Nanobody variants against a Nocardia VOC domain-containing protein

The site on this target, a VOC domain-containing protein from Nocardia, consists mostly of loops in which acidic side chains lie among prolines, methionines and aromatic rings. A binder faces the problem of covering nonpolar surface while leaving the neighboring charged and polar groups with either water or a hydrogen-bonding partner.

Target sequence: MTTKPGDPVWVDLFTSDPEGAVAFYGGLFGWTADRAEEFGGYLTFRKDGKAVAGGMGKTEADADAPDQWTIYLSAADARATAAAAATHGGTVVVPAIDVGDLGTMVVLGDPGGAGVGVWQAGTFPGIETSAMVEGGRWRDHAGAPSWFELHTTEYEKALAFYRDVFGWADTFEMPGAPDFRYTTIHSTSPMLGGVMDAAVVDPAQRMSGWTVYSGAEDVDATVAKAVDLGGRVLHPAEDSPYGRMAVLADPTGARFCVGGDVPGS

Starting nanobody (VHH): QLQLVESGGGLVQPGGSLRLSCEASGFRVSFFIIGWYRQAPGKQRELVAFIETSWLTQYADSVKGRFTISRDNAKNTVYLQMNSLRPEDTAIYYCAAYEVYGRDYDEYWGKGTPVTVSS

The two are predicted to dock like this:
């Protein structure tokens, strides 16, 4: 599978409690964690030996930054991407950092204010598990990030930004109910994720920014276990056209989503 | 055979409330995007509200804060709670369901239920 420009390739957690995150995601998804002291204690989470996500502890300098998951999009030249972002309505939040020979990272803000990472792969290409495919089952992606989704009130500006800055060349706007706009990153499977027009969603209910969906064999059981491990339910498990979905927070408040198959399907 | 049956329309005074129901048969409402539309005499049909999940809902600006769409999966029914009704809400209200598959969709429509807001 050849990575295309701007594909989601990695996700990592910025957390005030890295040891608590290891315990939480370990209990919830069966992740193990490797710590790299040469990169400030950066965590690599693994599911069945495959890299699924990263993690990094906040310092006192970052105390006011939110605990959150960041999605990283592939780029051939992260510094060029950062420069392009600055001239296309984006901002540079974290300037380019070389991570040994593994790659180069940047963190940007898009025109809607959503944080998004850039990953210029060196020896580490990114996530080692598969994304959701059309006609696929969520249970085949249990405990693994598999769908990457942007919710934005700046739908047209965001699409232009990802096209011009990240090179999205094969997006597809889904047909559907009038005024409900959703564009997938690719027109063919694996689509990897999409962009949703959140401007039409009730502000009390809308999500904002990039979010990650991980698979679950049993969403209700996963939600119950997240609560037992100290997490919170932001949106209860509910059937949708795309499966049974829930929105959760880990114990420090970092939002993530789980998806599962509808029973009897 | 997919069917949508609206009910709950009628005559109501300005400032009043009505609850419309859209009962589906032949499919599960949780697997479809469900919307309410309305068409006043001489006007084009317009979106009122629609629901994908209980937290992923949309409303026309003209009804925000007054109308609420909801879903009861056990009854296979979608509701439109209409509060603070105004004469300009007078219309035939239609339920529509959108079956999304791949990059395409099919749409299914009910026959409508009339709502009249008048003194």
């Amino acid at each position: 599978m050849t990575t295309k420009p701007g594909d989601p390739v990695w996700v990592d957690l910025f957390t005030s409690d890295p040891e608590g995150a290891v315990a939480f995601y370990g209990g919830l998804f069966g992740w193990t964690a490797d710590r790299a002291e040469e990169f400030g204690g950066y965590l690599t989470f693994r599911k069945d030996g495959k890299a699924v996500a990263g993690g990094m502890g906040k310092t006192e300098a970052d105390a006011d930054a939110p605990d959150q998951w960041t999605i990283y999009l592939s780029a051939a030249d992260a510094r060029a991407t950062a420069a392009a972002a600055a001239t296309h309505g984006g901002t540079v939040v974290v300037p380019a950092i070389d991570v040994g020979d593994l790659g180069t990272m940047v963190v940007l803000g898009d025109p809607g204010g959503a944080g998004v990472g850039v990953w210029q792969a060196g020896t580490f290409p990114g996530i080692e598990t598969s994304a959701m495919v059309e006609g696929g089952r969520w249970r085949d992606h249990a405990g693994a990030p598999s769908w990457f989704e942007l919710h934005t009130t700046e739908y047209e500006k965001a699409l232009a930004f990802y096209r011009d800055v990240f090179g999205w060349a094969d997006t597809f706007e889904m047909p559907g109910a009038p005024d409900f706009r959703y564009t997938t990153i690719h027109s063919t499977s694996p689509m990897l994720g999409g962009v949703m027009d959140a401007a039409v969603v009730d502000p009390a209910q809308r999500m904002s920014g990039w979010t990650v969906y991980s698979g679950a064999e049993d969403v209700d059981a996963t939600v119950a276990k997240a609560v037992d491990l100290g997490g919170r339910v932001l949106h209860p498990a509910e059937d949708s056209p795309y499966g049974r979905m829930a929105v959760l927070a880990d114990p420090t408040g970092a939002r993530f989503c789980v998806g599962g198959d509808v029973p009897g399907s | 055979q997919l069917q949508l049956v609206e009910s709950g329309g009628g005559l109501v005074q300005p400032g009043g409330s009505l609850r419309l129901s859209c009962e589906a048969s032949g499919f599960r409402v949780s697997f479809f995007i469900i919307g309410w539309y309305r068409q006043a005499p001489g006007k084009q049909r317009e979106l009122v509200a629609f629901i994908e999940t209980s937290w992923l809902t949309q409303y026309a600006d003209s009804v925000k804060g007054r109308f609420t769409i909801s879903r009861d999966n056990a009854k296979n029914t979608v509701y439109l709670q209409m509060n603070s009704l105004r004469p300009e809400d007078t219309a035939i209200y239609y339920c529509a369901a959108y079956e999304v598959y791949g990059r395409d969709y099919d749409e299914y429509w009910g026959k409508g239920t009339p709502v009249t807001v008048s003194s």

All structures and effects on binding described here are predicted by computation, with no experimental measurement behind them. Residues are numbered sequentially along each chain, not by an antibody scheme. Each candidate is made from, and compared with, the working design, which is the best variant so far and initially the starting nanobody.

The first candidate combines S30M in CDR1 with T57M in CDR2 and is expected to reduce affinity. Two small hydroxyl-bearing side chains become longer and nonpolar. Neither the starting nanobody nor this candidate can be placed reliably on the target, so the loss cannot be traced to a contact, and the two mutations are not tested apart. Both are dropped.

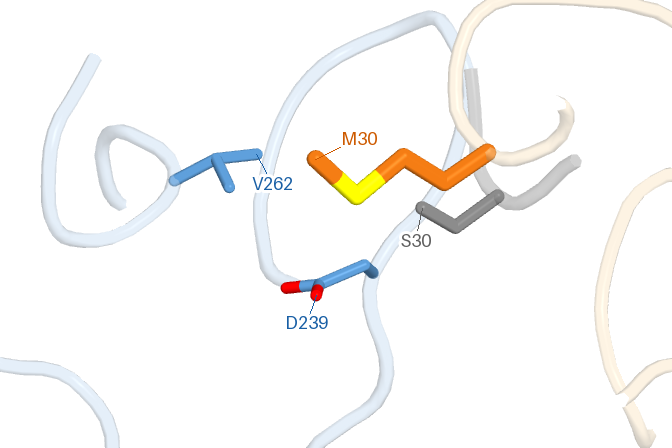
S30M is shown with target Asp239 and Val262, with the old side chain in gray, the new one in orange and target residues in blue. These views use one predicted model apiece and draw its polar contacts as dashes; a bond that most other predictions lack is treated as absent in the text.

E52P, in CDR2, is expected to leave affinity about the same. Proline removes a negative charge and restricts the backbone, but the binding geometry is uncertain with either residue. The working design keeps Glu52.

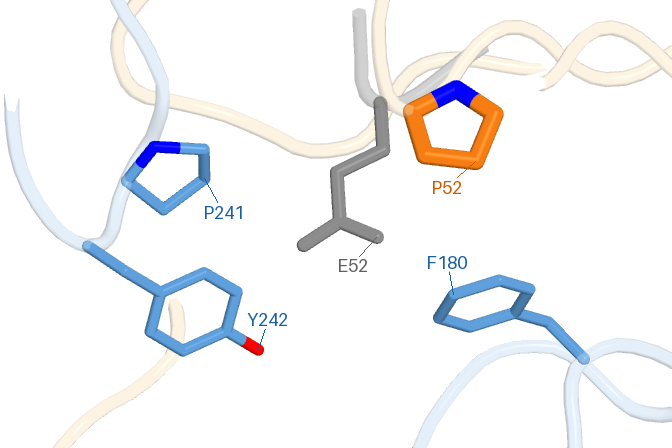
E52P is shown with target Phe180, Pro241 and Tyr242.

Pairing E52M with R103Q in CDR3 also makes little difference to predicted affinity. A flexible nonpolar chain replaces an acid, and a neutral amide replaces a positive charge. With no dependable model of the complex, there are no contacts to interpret, and the mutations could be individually neutral or could offset each other. Neither is kept.

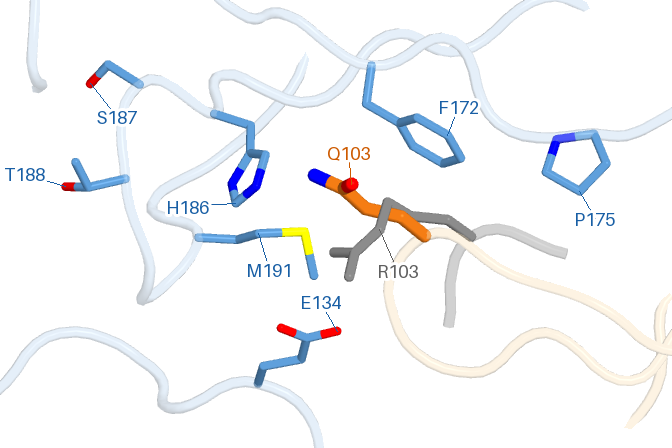
R103Q is shown among target residues including Glu134, Phe172, Ser187 and Thr188.

Y105D, in CDR3, is expected to reduce affinity. It exchanges a broad aromatic ring for a short carboxylate. Lost packing surface or repulsion from an acidic target could be responsible, though both are guesses while the nanobody's placement is unresolved. Binder Tyr105 stays.

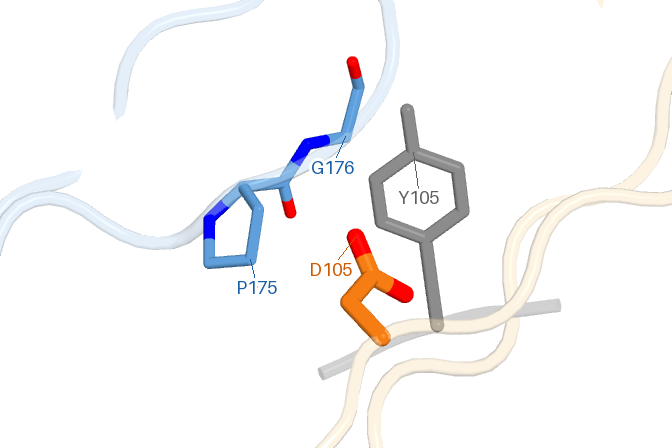
Y105D appears beside target Pro175 and Gly176.

Reduced affinity is also predicted for W55Q in CDR2. Glutamine offers much less nonpolar surface than the indole of tryptophan, which may explain the loss, but neither version is docked with enough certainty to identify a partner. The working design retains Trp55.

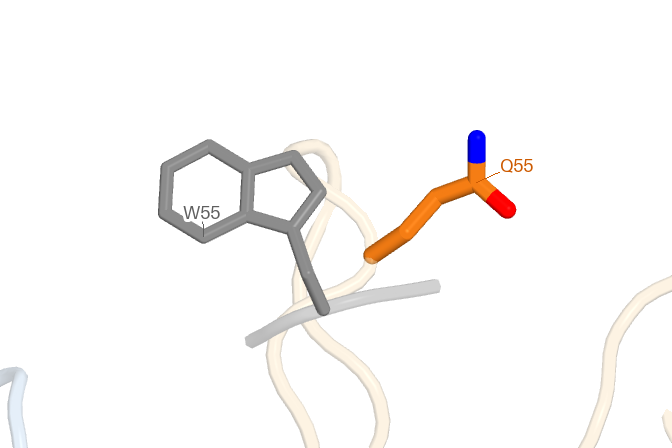
W55Q is shown with the old binder laid onto the new pose and no target residue close enough to draw.

With E52G, affinity is expected to fall. Glycine removes the side chain altogether and gives the CDR2 backbone more freedom. There are again no trustworthy contacts, but this result and the neutral proline suggest that removing the charge at binder position 52 is not enough to help. The mutation is set aside.

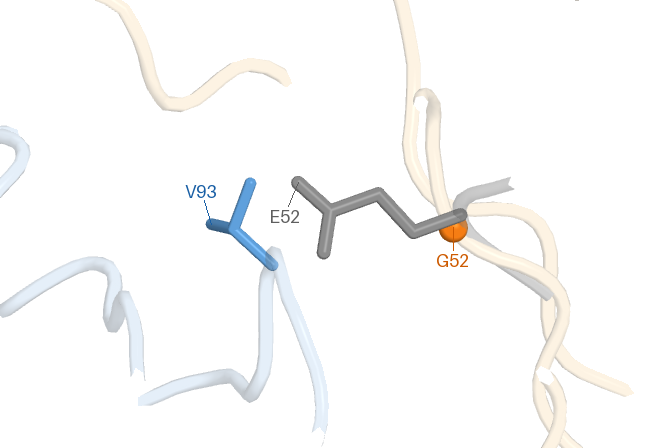
E52G is shown with target Val93, with the old binder laid onto the new pose.

A candidate carrying I33F in CDR1 and W55N in CDR2 is expected to reduce affinity and is not carried forward. Its orientation on the target remains uncertain. The result agrees with the earlier exchange of binder Trp55 for an amide, although the bulkier ring at position 33 may also contribute.

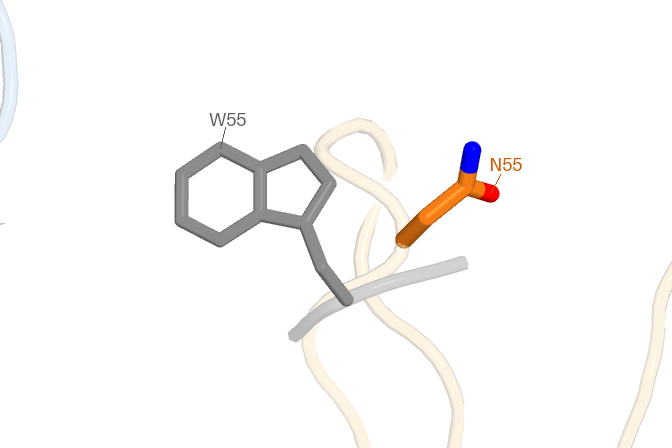
W55N is shown with the old binder superimposed on the new pose and no target residue within drawing range.

F31Y, in CDR1, has essentially no effect on predicted affinity. It keeps the aromatic ring and adds a hydroxyl, and the complex is still too poorly defined to show what either group touches. Binder Phe31 is retained.

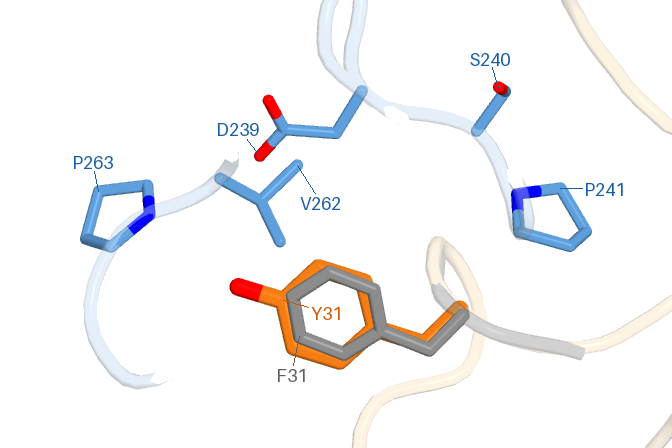
F31Y is shown with target Asp239, Ser240, Pro241, Val262 and Pro263.

E52I is expected to enhance affinity, and this candidate becomes the working design. Whereas the Glu52 nanobody has no reliable placement, this one settles into a defined position, with Ile52 resting against target Phe180. A compact, branched hydrocarbon plausibly suits that ring better than a carboxylate does. Shape seems to matter along with hydrophobicity, since glycine does worse than glutamate, and neither proline nor methionine (tested only alongside R103Q) brings a gain.

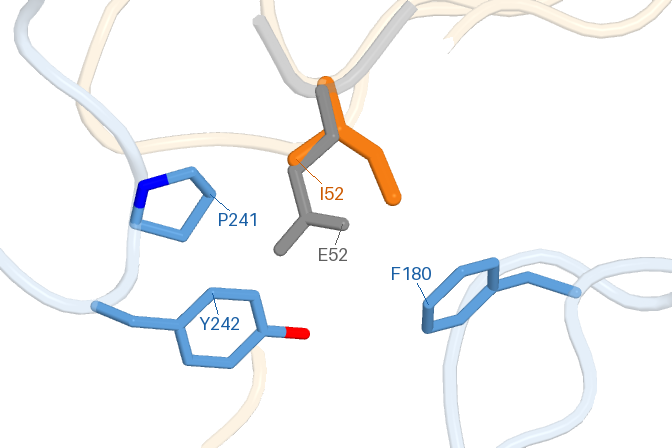
E52I is shown with target Phe180, Pro241 and Tyr242.

On this background, Y98I in CDR3 leaves expected affinity about where it was. Binder Tyr98 lies against target Ala177 and Pro178, while isoleucine only grazes target Gly176. The contacts do not explain why the loss of packing costs so little. The working design keeps tyrosine.

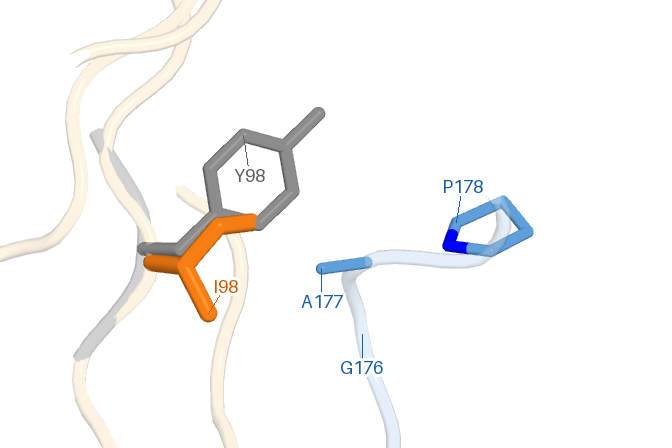
Y98I appears beside target Gly176, Ala177 and Pro178.

No appreciable change in affinity is predicted for G102R, also in CDR3. Binder Gly102 makes only glancing contact with target Glu134 and Met174. Arginine packs against Glu134 without forming a salt bridge, while the neighboring binder Arg103 loses its packing against target Ser187. The gain and loss may cancel, and the mutation is not adopted.

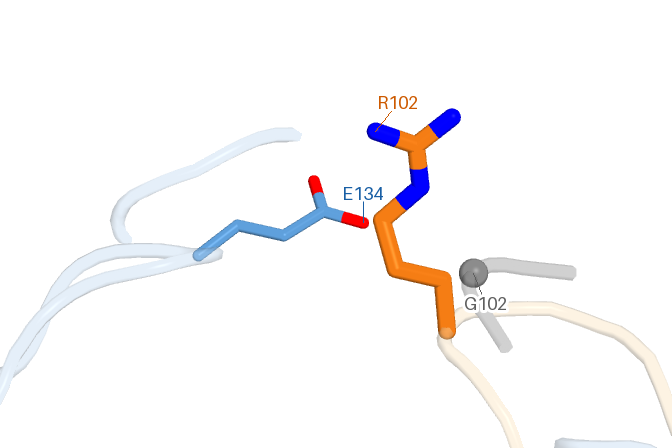
G102R is shown with target Glu134.

Q58A, in CDR2, is expected to enhance affinity and joins the working design. Binder Gln58 touches target Asp179 and Val200, whereas alanine keeps only the nonpolar contact with Val200. Binder Trp55 changes partners as well, leaving target Met207, packing against target Met245 and gaining a hydrogen bond to the backbone of target Pro236. The smaller side chain may let CDR2 sit more favorably, so the benefit could arise partly away from the mutated position.

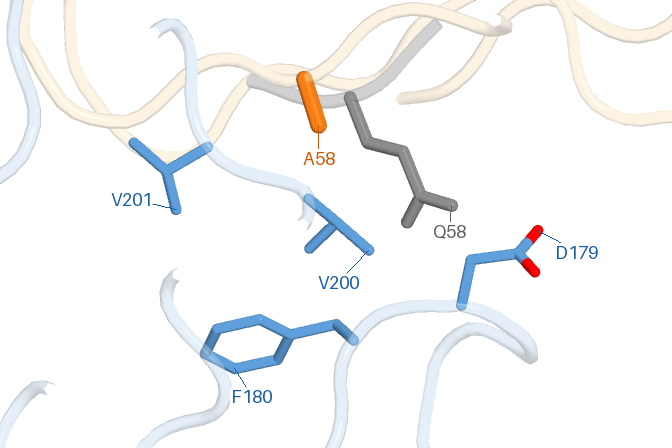
Q58A is shown with target Asp179, Phe180, Val200 and Val201.

Together, the CDR3 mutations Y98W and G102E are expected to enhance affinity, and both are carried forward. Binder Trp98 keeps tyrosine's contacts with target Ala177 and Pro178 and extends over Gly176. Binder Glu102 only brushes target Phe172 and Met174, much as glycine brushes Glu134 and Met174. Elsewhere, binder Ser30 gains contact with target Asp239, and framework Tyr37 gains a hydrogen bond to target Asp179. Wider coverage of the target loop by the indole is a reasonable explanation, but neither mutation is tested alone, so the gain belongs to the pair.

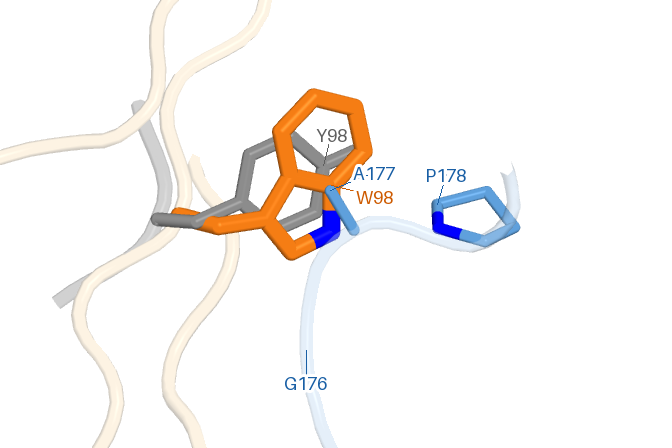
Y98W appears beside target Gly176, Ala177 and Pro178.

S54L, in CDR2, is expected to reduce affinity sharply. The backbone at this position hydrogen-bonds to target Gln205 and Glu238 with either residue, but serine also bonds to Glu238 through its hydroxyl. Leucine presses hydrocarbon against that acidic residue instead, probably shielding it from water while depriving it of a partner. Binder Ile33 also loses contact with target Ala177, and a new contact between binder Arg103 and target Thr188 evidently does not compensate. Ser54 stays in the working design.

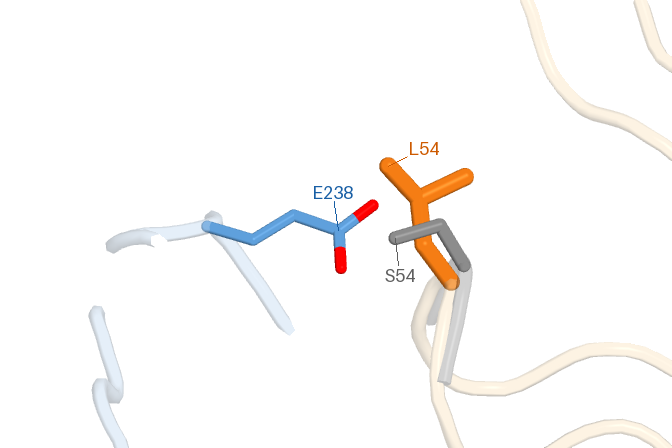
S54L is shown with target Glu238.

The best design overall carries E52I, Q58A, Y98W and G102E. Its predicted binding is far better than that of the starting nanobody, and its interface is modelled with moderate confidence.

Final nanobody: QLQLVESGGGLVQPGGSLRLSCEASGFRVSFFIIGWYRQAPGKQRELVAFIITSWLTAYADSVKGRFTISRDNAKNTVYLQMNSLRPEDTAIYYCAAWEVYERDYDEYWGKGTPVTVSS

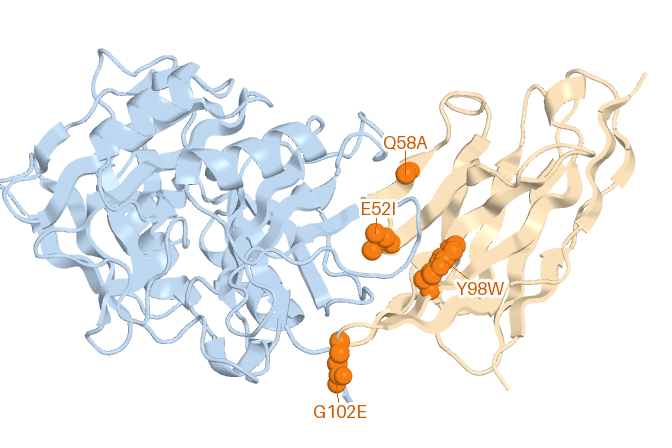
The whole final complex is shown with the target in pale blue, the binder in pale orange and the side chains that differ from the start as orange spheres.

The predictions favor an interface centered on CDR2, with nonpolar side chains sized to their surroundings. Branched Ile52 and aromatic Phe50 meet target Phe180, the large ring of Trp55 lies against target His235 and Met245, Leu56 covers target Met196 and Val201, and a small Ala58 fits beside target Val200. Around this packing, the target's polar groups call for partners. Target Glu238 takes a hydrogen bond from binder Ser54 and a salt bridge from framework Arg71, target Asp179 pairs with binder Tyr37, and target Gln205 and the backbone of Asp202 bond to binder Thr57.

In CDR3, the models favor aromatic residues, Trp98 and Tyr105, along the target loop from Pro175 to Pro178, although isoleucine does about as well as tyrosine at position 98. Binder position 102 appears tolerant of either charge, and CDR1 adds packing against target Ala177, Asp239 and Val262. The changes to avoid, on these predictions, are glycine at binder position 52, an amide in place of Trp55, an acid in place of Tyr105, paired methionines at positions 30 and 57, and above all a bulky hydrocarbon where the Ser54 hydroxyl meets target Glu238.